Biochemist: The target is phosphohistidine phosphatase from Lishizhenia: MKLFLLRHAKTQKPGKNQDDFDRDLMEKGIKQCALLSDYFSSKNYNIPTVHCSTAQRTQHTYARIKNSLSSHQLHLHNELYLPSRTEMLKFVWEQKGGDDMMIIGHNNGISDLAMYFLDEPLMLSTGGLVVLEFPFESWAECSKATALCFDLYLPQVV

The starting nanobody, numbered sequentially, is: QVQLQESGGGLVQAGGSLTLSCAVSGLIDSIKLMGWFRQAPGKEREFVAAIRRKSGSAYYTDSVKGRFTISRDNAKNTVFLQMNSLKPEDTAVYYCAARVVRGIGVYYSPEAYDYWGQGTQVTVSS

The predicted pose of the binder on its target:
């Protein structure tokens, strides 16, 4: 059972009077999405479900990589907008079944969740992907230090 | 320092069973993950199984799931690999490995492991 944790790609700084929720990808972020798409195309990952924060930057990260992913269902979640690690952990526990899934979200909550499951220091950069493998058949069983790192990809824009 | 010594290899017919042992000595409390790797002639070293020292959670490569079982005896500082339903393609030198380094490493990559045993030969005849 694998959990794919993807931090959204690099965004512009908020403009005057711009809501954080509405910040969009900058040129570096667009290039990171191209690198992510190439990376997923080189892999044979089967990810039946994608859970994405409702923020513009996470949805646009998804939109730019979605064609490089296998057949999947997308779900948008307000509770994945800037959640704490504890809120993200509760979200994971509430998922039914044991199918592989991706979460597209935000720091620091997404990195804190990865560190909780791995019991290792990790801070995902923008567009960063970590894939966690659990020896369980249910998301409700996932707890501290029960994952191993299956894959780590940090896109490097030159 | 950590030292690892494998034993229990040998010749077995297809469908047979073997148990490999890895005796662990030195700074045992520093070990986070124990693994088994194998290397067939002319091939790169490949991941077989891993076990977390504290929790006992076990992870396997797909080709050995249901046939191999990794386990530990913390009182004897020993890690085991029970190999059942052996096939000719399981023929290899089997290595015990230990990971102590903090930071992210891909658990099936040899580079994630800091200490290695000398290896034990397993030969499965058809």
């Amino acid at each position: 059972m694998k959990l794919f944790l993807l931090r959204h790609a690099k965004t512009q700084k908020p403009g005057k009077n711009q809501d954080d929720f509405d910040r969009d990808l900058m040129e570096k972020g667009i290039k990171q999405c191209a690198l992510l798409s190439d990376y997923f195309s080189s892999k044979n990952y089967n990810i039946p479900t994608v859970h994405c924060s409702t923020a513009q930057r996470t949805q646009h990260t998804y939109a730019r990589i979605k064609n490089s992913l296998s057949s999947h269902q997308l779900h948008l979640h307000n509770e994945l907008y800037l959640p704490s690690r504890t809120e993200m952990l509760k979200f994971v526990w509430e998922q039914k079944g044991g199918d592989d899934m991706m979460i597209i979200g935000h720091n620091n909550g997404i990195s804190d969740l990865a560190m909780y499951f791995l019991d290792e220091p990790l801070m995902l950069s923008t567009g960063g992907l970590v894939v966690l493998e659990f020896p369980f058949e249910s998301w409700a069983e996932c707890s501290k230090a029960t994952a191993l790192c299956f894959d780590l990809y940090l896109p490097q824009v030159v | 320092q950590v030292q690892l010594q494998e034993s229990g290899g040998g010749l077995v017919q297809a469908g047979g069973s073997l148990t490999l042992s890895c005796a662990v000595s030195g700074l045992i409390d520093s070990i986070k993950l124990m693994g088994w790797f194998r290397q067939a002639p002319g091939k790169e070293r490949e991941f077989v199984a891993a076990i977390r020292r504290k929790s006992g959670s076990a992870y396997y490569t797909d080709s050995v799931k249901g046939r191999f079982t990794i386990s530990r005896d913390n009182a004897k500082n020993t890690v085991f690999l029970q190999m059942n339903s052996l096939k000719p393609e399981d023929t290899a030198v089997y290595y015990c490995a230990a990971r102590v380094v903090r930071g992210i490493g891909v658990y099936y990559s040899p580079e994630a492991y800091d200490y290695w045993g000398q290896g034990t030969q397993v030969t499965v005849s058809s």

Structural biologist: All the structures and binding outcomes here are computational estimates, and none has been measured.

Biochemist: The first step changes the binder's CDR3: Y to A at position 107 and Y to F at 108. Y107 hydrogen-bonds to target E133 and lies against L148, C149 and F150; Y108 bonds to the F150 backbone. Is that positive, negative or null for predicted affinity?

Structural biologist: Positive, most likely, so this becomes the reference. A107 keeps a backbone bond to target C149, while F108 spreads over E133, L148 and F150, perhaps using the vacated space. Binder R99 also gains a salt bridge to target E120. Neither mutation can be credited separately.

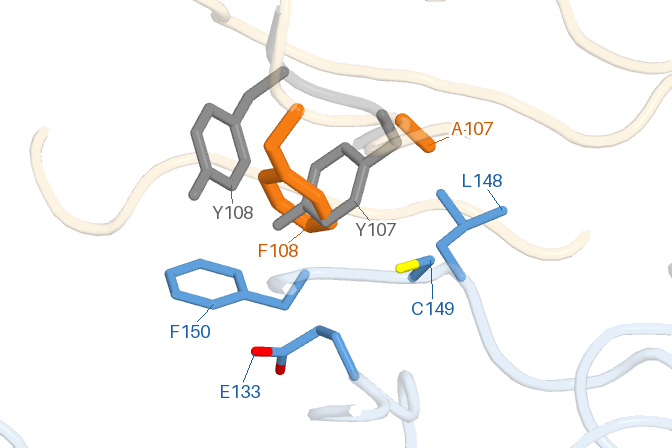
Y to A at 107 and Y to F at 108 near target E133, L148, C149 and F150, with old side chains gray, new ones orange and target residues blue. Dashes in these pictures mark polar contacts in a single prediction; the text follows the consensus of the predictions, so the two can differ.

Biochemist: Next is R to K at position 52, in CDR2. The arginine hydrogen-bonds to the target backbone at L118, A145 and A147. Stronger predicted binder, weaker, or no change?

Structural biologist: Weaker. Lysine still reaches A145 and A147 but misses L118. Arginine's broad guanidinium group probably bridges these carbonyls more readily than a single amine does.

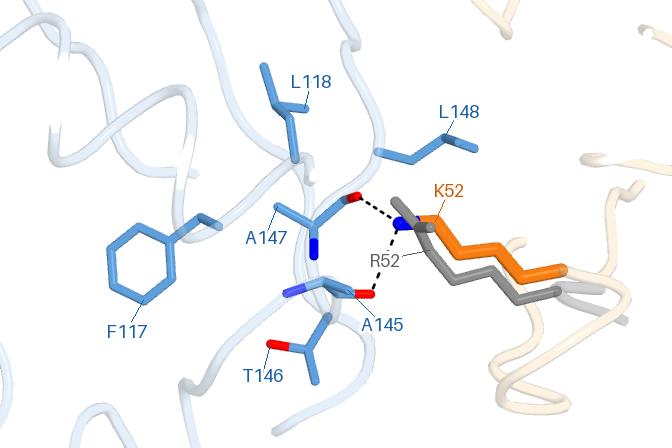
R to K at 52, with target L118, A145 and A147.

Biochemist: Take R to Y at position 52 with R to L at 99, replacing that backbone binder and the salt bridge to target E120. Does the predicted hold loosen?

Structural biologist: Yes, greatly, and no reliable binding arrangement emerges. Both mutations remove a positive charge and hydrogen-bond donors, so either could be responsible.

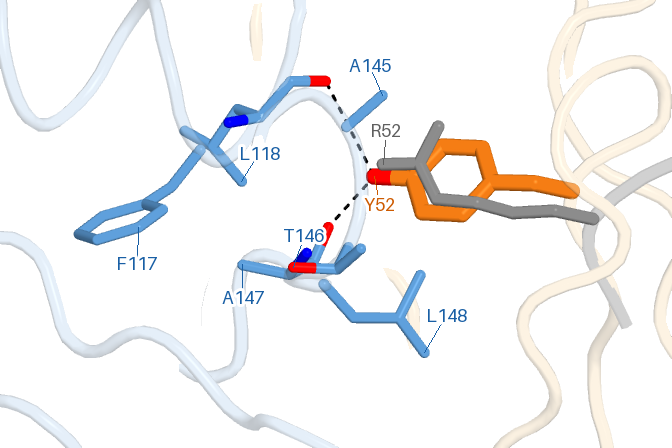
R to Y at 52, with target L118, A145 and A147.

Biochemist: Now R to K at position 52, I to V at 104, G to T at 105 and F to M at 108. I104 sits against target L122, C149 and L152, G105 only grazes the target, and F108 covers E133, L148 and F150. How do you rate the predicted effect?

Structural biologist: Negative, most likely. K52 keeps arginine's backbone partners this time, and V104 reaches target L118 but leaves L152. M108 loses E133, while binder K32 and R99 lose polar links to target D119 and E120. Those losses may outweigh the gains.

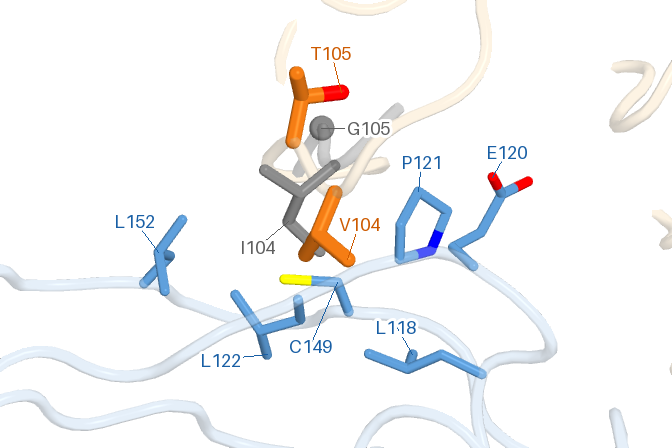
I to V at 104 and G to T at 105, with target L118, L122, C149 and L152.

Biochemist: Consider R to K at position 52, Y to W at 59, G to F at 103 and A to P at 107. Y59 rests on target E133, P135 and L148 and bonds to the T146 backbone. G103 skims E120, and A107 pairs with the C149 backbone. Which bin does the prediction choose?

Structural biologist: Weaker binder, and the nanobody shifts on the target. W59 loses the T146 bond, and P107 loses the C149 bond. Proline has no amide hydrogen to donate, which plausibly spoils the pairing with that strand.

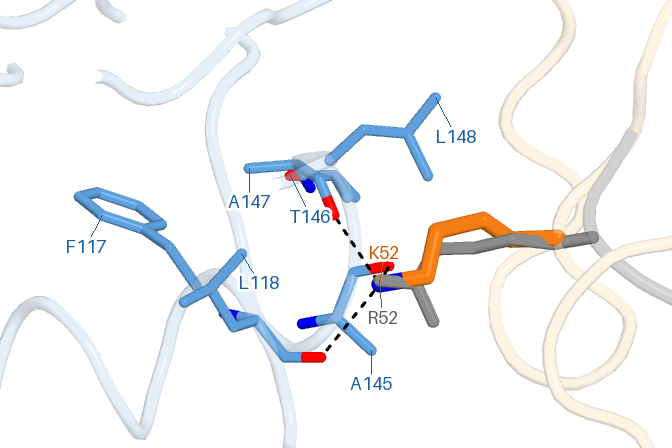
R to K at 52, with target L118, A145, A147 and L148.

Biochemist: Within CDR3, try I to V at position 104, G to E at 105, V to P at 106 and F to L at 108. V106 touches target D151, and the others sit as before. Is the modelled grip reduced?

Structural biologist: Yes, it is. L108 retains only target F150, V104 trades L152 for L118, and E105 finds no real partner. Binder R99 loses its salt bridge too. Thinner coverage of the target's strands may contribute.

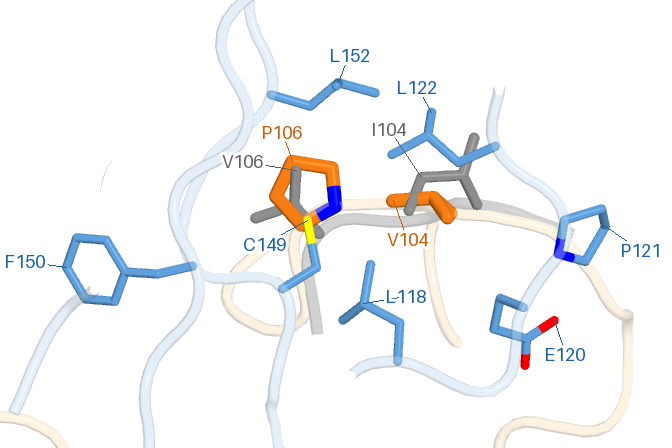
I to V at 104 and V to P at 106, with target L118, L122, F150 and L152.

Biochemist: What about Y to N at position 59, I to M at 104, A to Q at 107 and F to L at 108? The old residues all contact the target between them, including P135, L122, L148 and F150. Positive, negative or null?

Structural biologist: Strongly negative, by prediction, with no dependable model of the complex. Losing the aromatic rings at 59 and 108 could strip away packing, but the cause cannot be isolated.

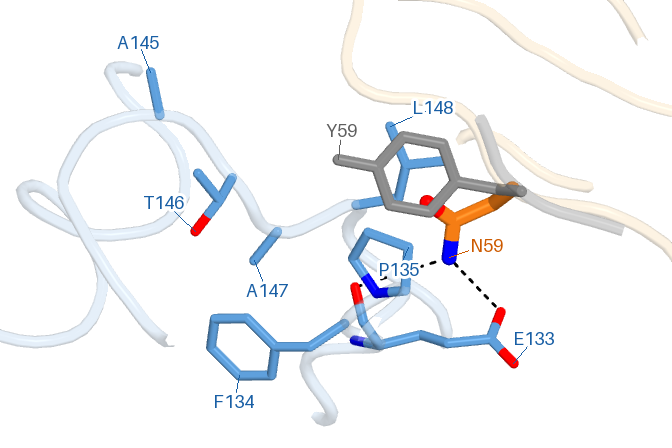
Y to N at 59, with target P135, T146 and L148.

Biochemist: Next come K to R at position 32, R to K at 99, I to V at 104 and A to Y at 107. K32, in CDR1, bonds to the target's D119 backbone and, like R99, pairs with E120. I104 touches L122, C149 and L152, and A107 touches L148. Stronger, weaker or unchanged?

Structural biologist: Stronger in the prediction, and all four enter the reference. R32 forms salt bridges with both target D119 and E120, while K99 hardly reaches E120. V104 settles against L118, L122 and C149. The restored Y107 regains its E133 bond and broad packing, as F108 retreats to F150. Better charge pairing and tyrosine's coverage are plausible reasons, though their shares are unknown.

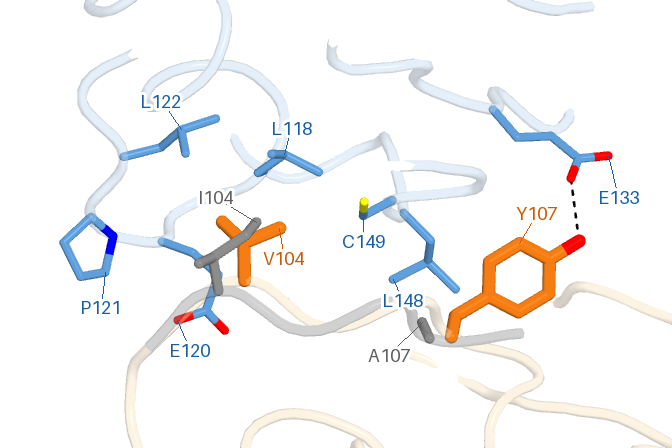
I to V at 104 and A to Y at 107, with target L118, L122, E133, L148 and C149.

Biochemist: Now R to S at position 52 alone, where arginine still ties target L118, A145 and A147 together. Does the predicted hold suffer?

Structural biologist: Yes, severely. Serine only brushes A145, and binder R32 loses its bond to the target's D119 backbone and its E120 salt bridge. Serine seems too short to reach the carbonyls, and the neighbouring contacts appear to depend on that anchor.

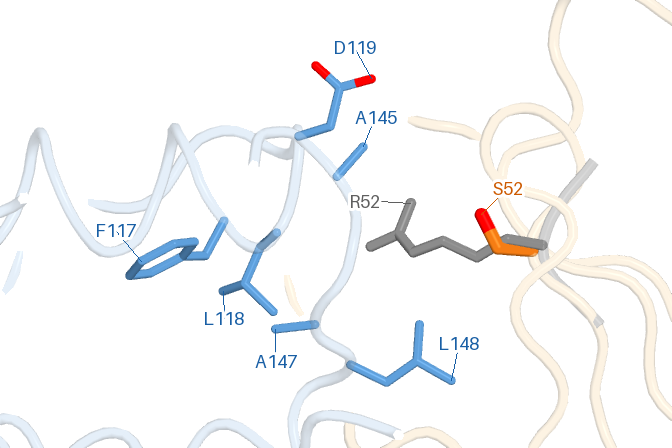
R to S at 52, with target L118, D119, A145 and A147.

Biochemist: Rate R to Y at position 32, R to L at 52, V to M at 106 and F to G at 108. The arginines hold the target's acidic pair and backbone carbonyls, and the other two lean on F150.

Structural biologist: Very negative, most likely, and the computed placement becomes unreliable. Tyrosine cannot form salt bridges, leucine's side chain cannot hydrogen-bond, and glycine offers little to pack with. Any of these could matter.

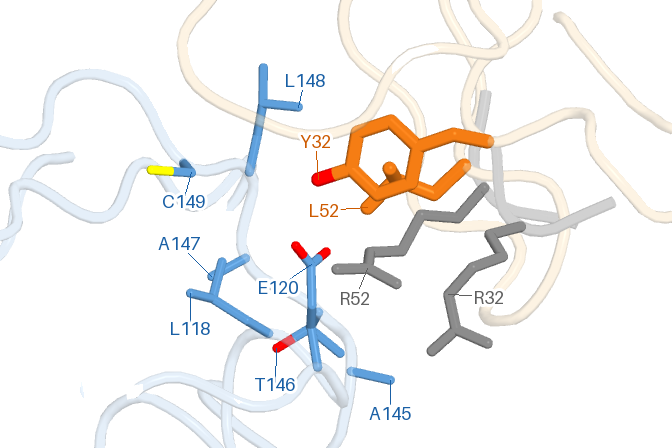
R to L at 52 and R to Y at 32, with target L118, E120, A145 and A147.

Biochemist: Sort Y to K at position 59 with V to M at 104. Y59 lies on target P135 and L148, and V104 on L118, L122 and C149.

Structural biologist: A much weaker predicted binder, with no trustworthy structure. Lysine may suit that nonpolar surface poorly, or methionine may fit worse than a compact branched side chain. As in the seventh step, both positions change together, so I cannot separate them.

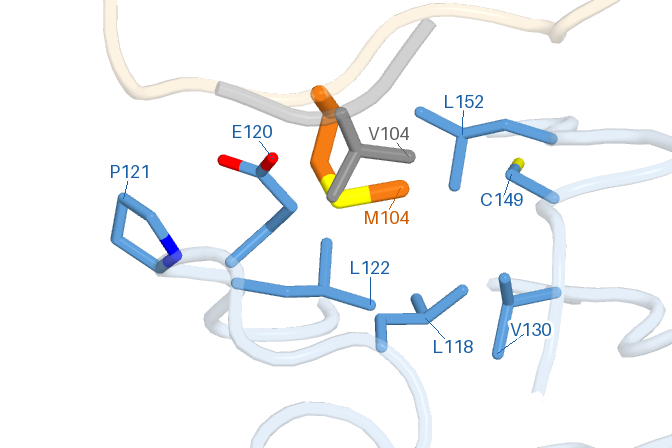
V to M at 104, with target L118, L122, C149 and L152.

Biochemist: Then R to K at position 52, R to G at 102, G to T at 105 and F to R at 108. R52 has its backbone bonds, R102 rests on target P121, G105 grazes C149 and F108 touches F150. Is the hold expected to weaken?

Structural biologist: No, it stays about level, and the reference stands. K52 keeps the backbone bonds, and R108 adds a salt bridge to target E133 while staying on F150. That may offset the lost P121 contact and binder R32's lost links to target D119.

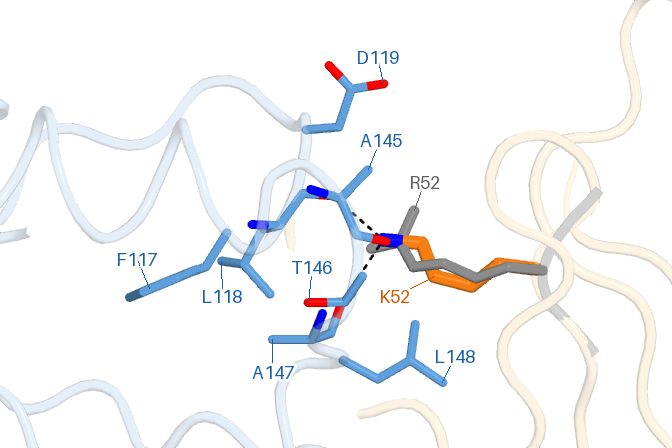
R to K at 52, with target L118, A145, A147 and L148.

Biochemist: How about L to I at position 33, S to T at 57, R to S at 102 and G to H at 105? L33 touches target L148, S57 skims P135 and T146, R102 lies on P121, and G105 is near C149. Positive, negative or null?

Structural biologist: Null, most likely, so none is kept. I33 preserves the L148 contact, T57 meets P135, S102 hydrogen-bonds to target E120, and H105 remains peripheral. These look like modest exchanges that roughly cancel.

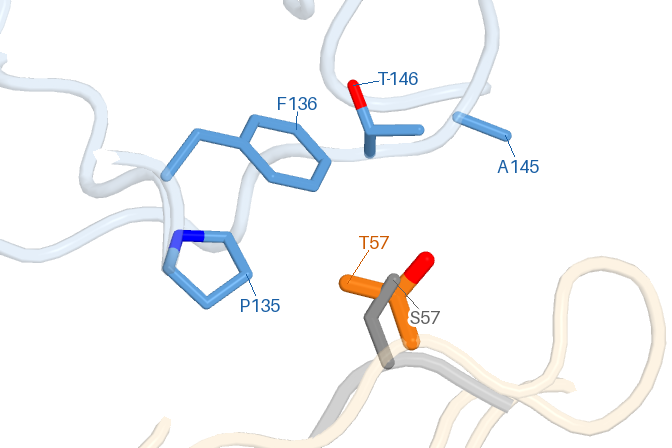
S to T at 57, with target P135, F136 and T146.

Biochemist: Take R to S at position 32 alone, where arginine pairs with target D119 and E120. Which bin?

Structural biologist: Much weaker, the prediction says. Serine scarcely reaches E120, and binder R102 also comes off target P121. This acidic loop apparently needs a long, positively charged partner.

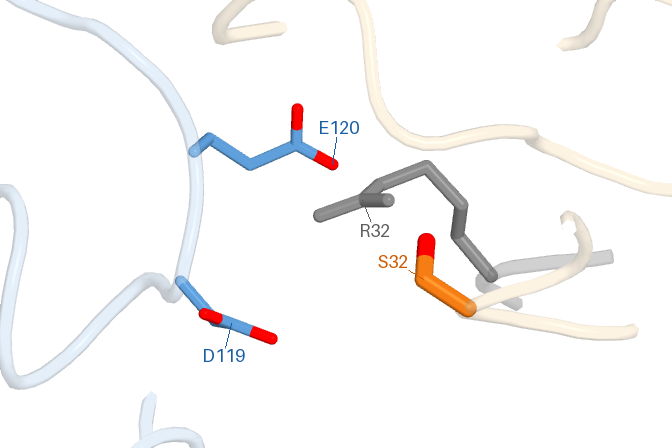
R to S at 32, with target D119 and E120.

Biochemist: Does E to S at position 111 reduce the predicted hold? That CDR3 glutamate has no consistent contact with the target.

Structural biologist: No, the hold is essentially unaffected, and we keep the reference. Serine makes no steady contact either, so the position probably lies outside the interface.

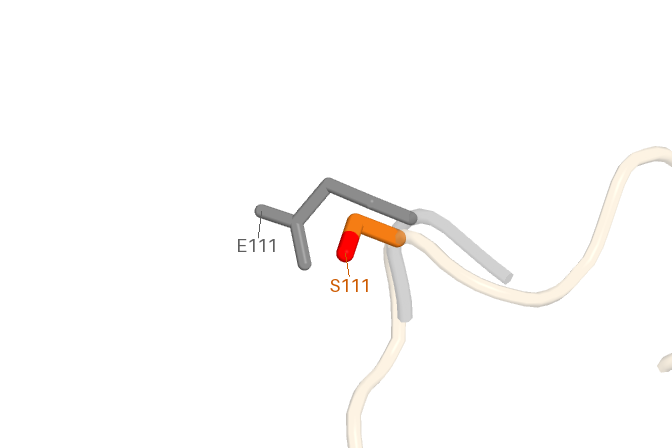
E to S at 111, with no target residue close enough to draw.

Biochemist: Rate R to K at position 52, S to A at 57, V to P at 106 and F to R at 108. R52 binds the target backbone, S57 sits just off P135, and V106 and F108 share F150.

Structural biologist: Null, most likely, leaving the reference unchanged. K52 holds the backbone bonds, A57 stays marginal, and P106 loosens from F150. R108 stays on F150, now without a salt bridge. The contacts do not fully explain why lysine at 52 is tolerated in some combinations but not others.

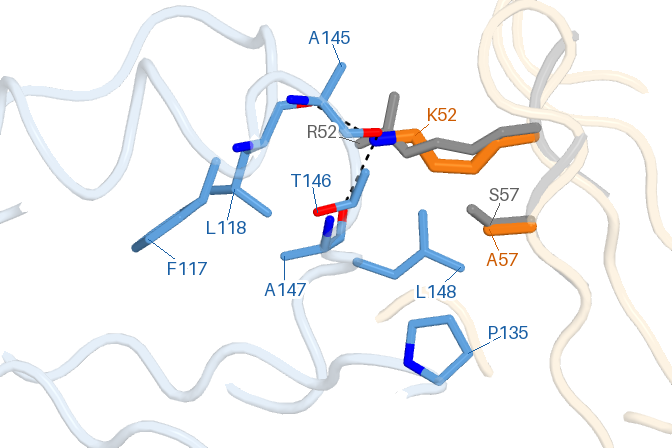
R to K at 52 and S to A at 57, with target L118, P135, A145 and A147.

Biochemist: Now S to L at position 57 alone, in CDR2, where serine makes only glancing contact with target P135 and T146. Stronger, weaker or no change?

Structural biologist: A stronger predicted binder, and the new reference. Leucine nestles against target P135, F136 and T146. It probably covers a nonpolar patch that serine, alanine and threonine are too small to span.

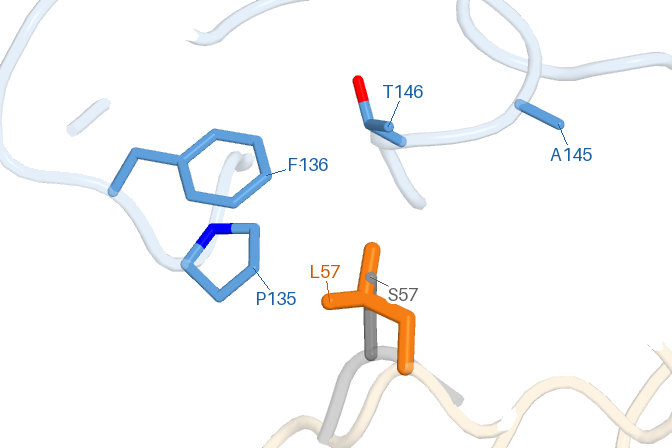
S to L at 57, with target P135, F136 and T146.

Biochemist: Which design comes out best overall?

Structural biologist: That one, with a confident modelled interface and far better predicted binding than the start. It carries R32, L57, K99, V104 and F108, with Y107 restored: QVQLQESGGGLVQAGGSLTLSCAVSGLIDSIRLMGWFRQAPGKEREFVAAIRRKSGLAYYTDSVKGRFTISRDNAKNTVFLQMNSLKPEDTAVYYCAAKVVRGVGVYFSPEAYDYWGQGTQVTVSS

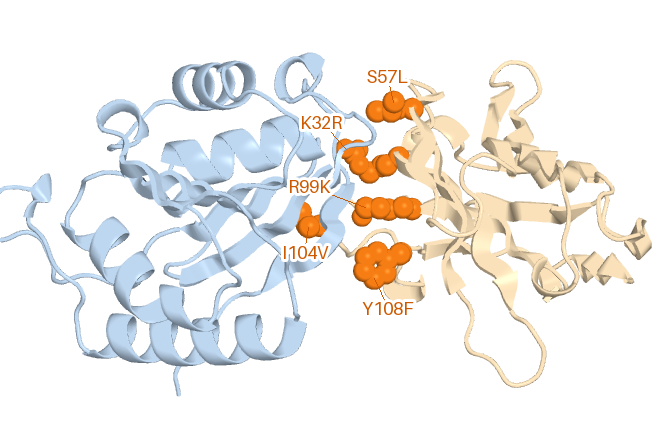
The final complex, with the target pale blue, the binder pale orange and side chains that differ from the start as orange spheres.

Biochemist: So what does this target want from a binder?

Structural biologist: The predictions favor two arginine anchors: binder R32 against the target's acidic D119 and E120, and R52 against the backbone at L118, A145 and A147. Lysine at 52 is only sometimes tolerated.

Around them, they favor hydrophobic coverage: leucine at 57 on target P135 and F136, tyrosine at 59 on P135 and L148, and a branched side chain at 104 against L122 and C149. Position 107 pairs with the target's C149 backbone, and tyrosine there also reaches E133, although alanine is workable. Phenylalanine at 108 covers F150. Binder positions 102, 105 and 111 seem more forgiving.

They argue most clearly against shrinking either anchor to serine. Proline at 107, methionine at 104 and replacing Y59 also look risky, though those appear only in combinations.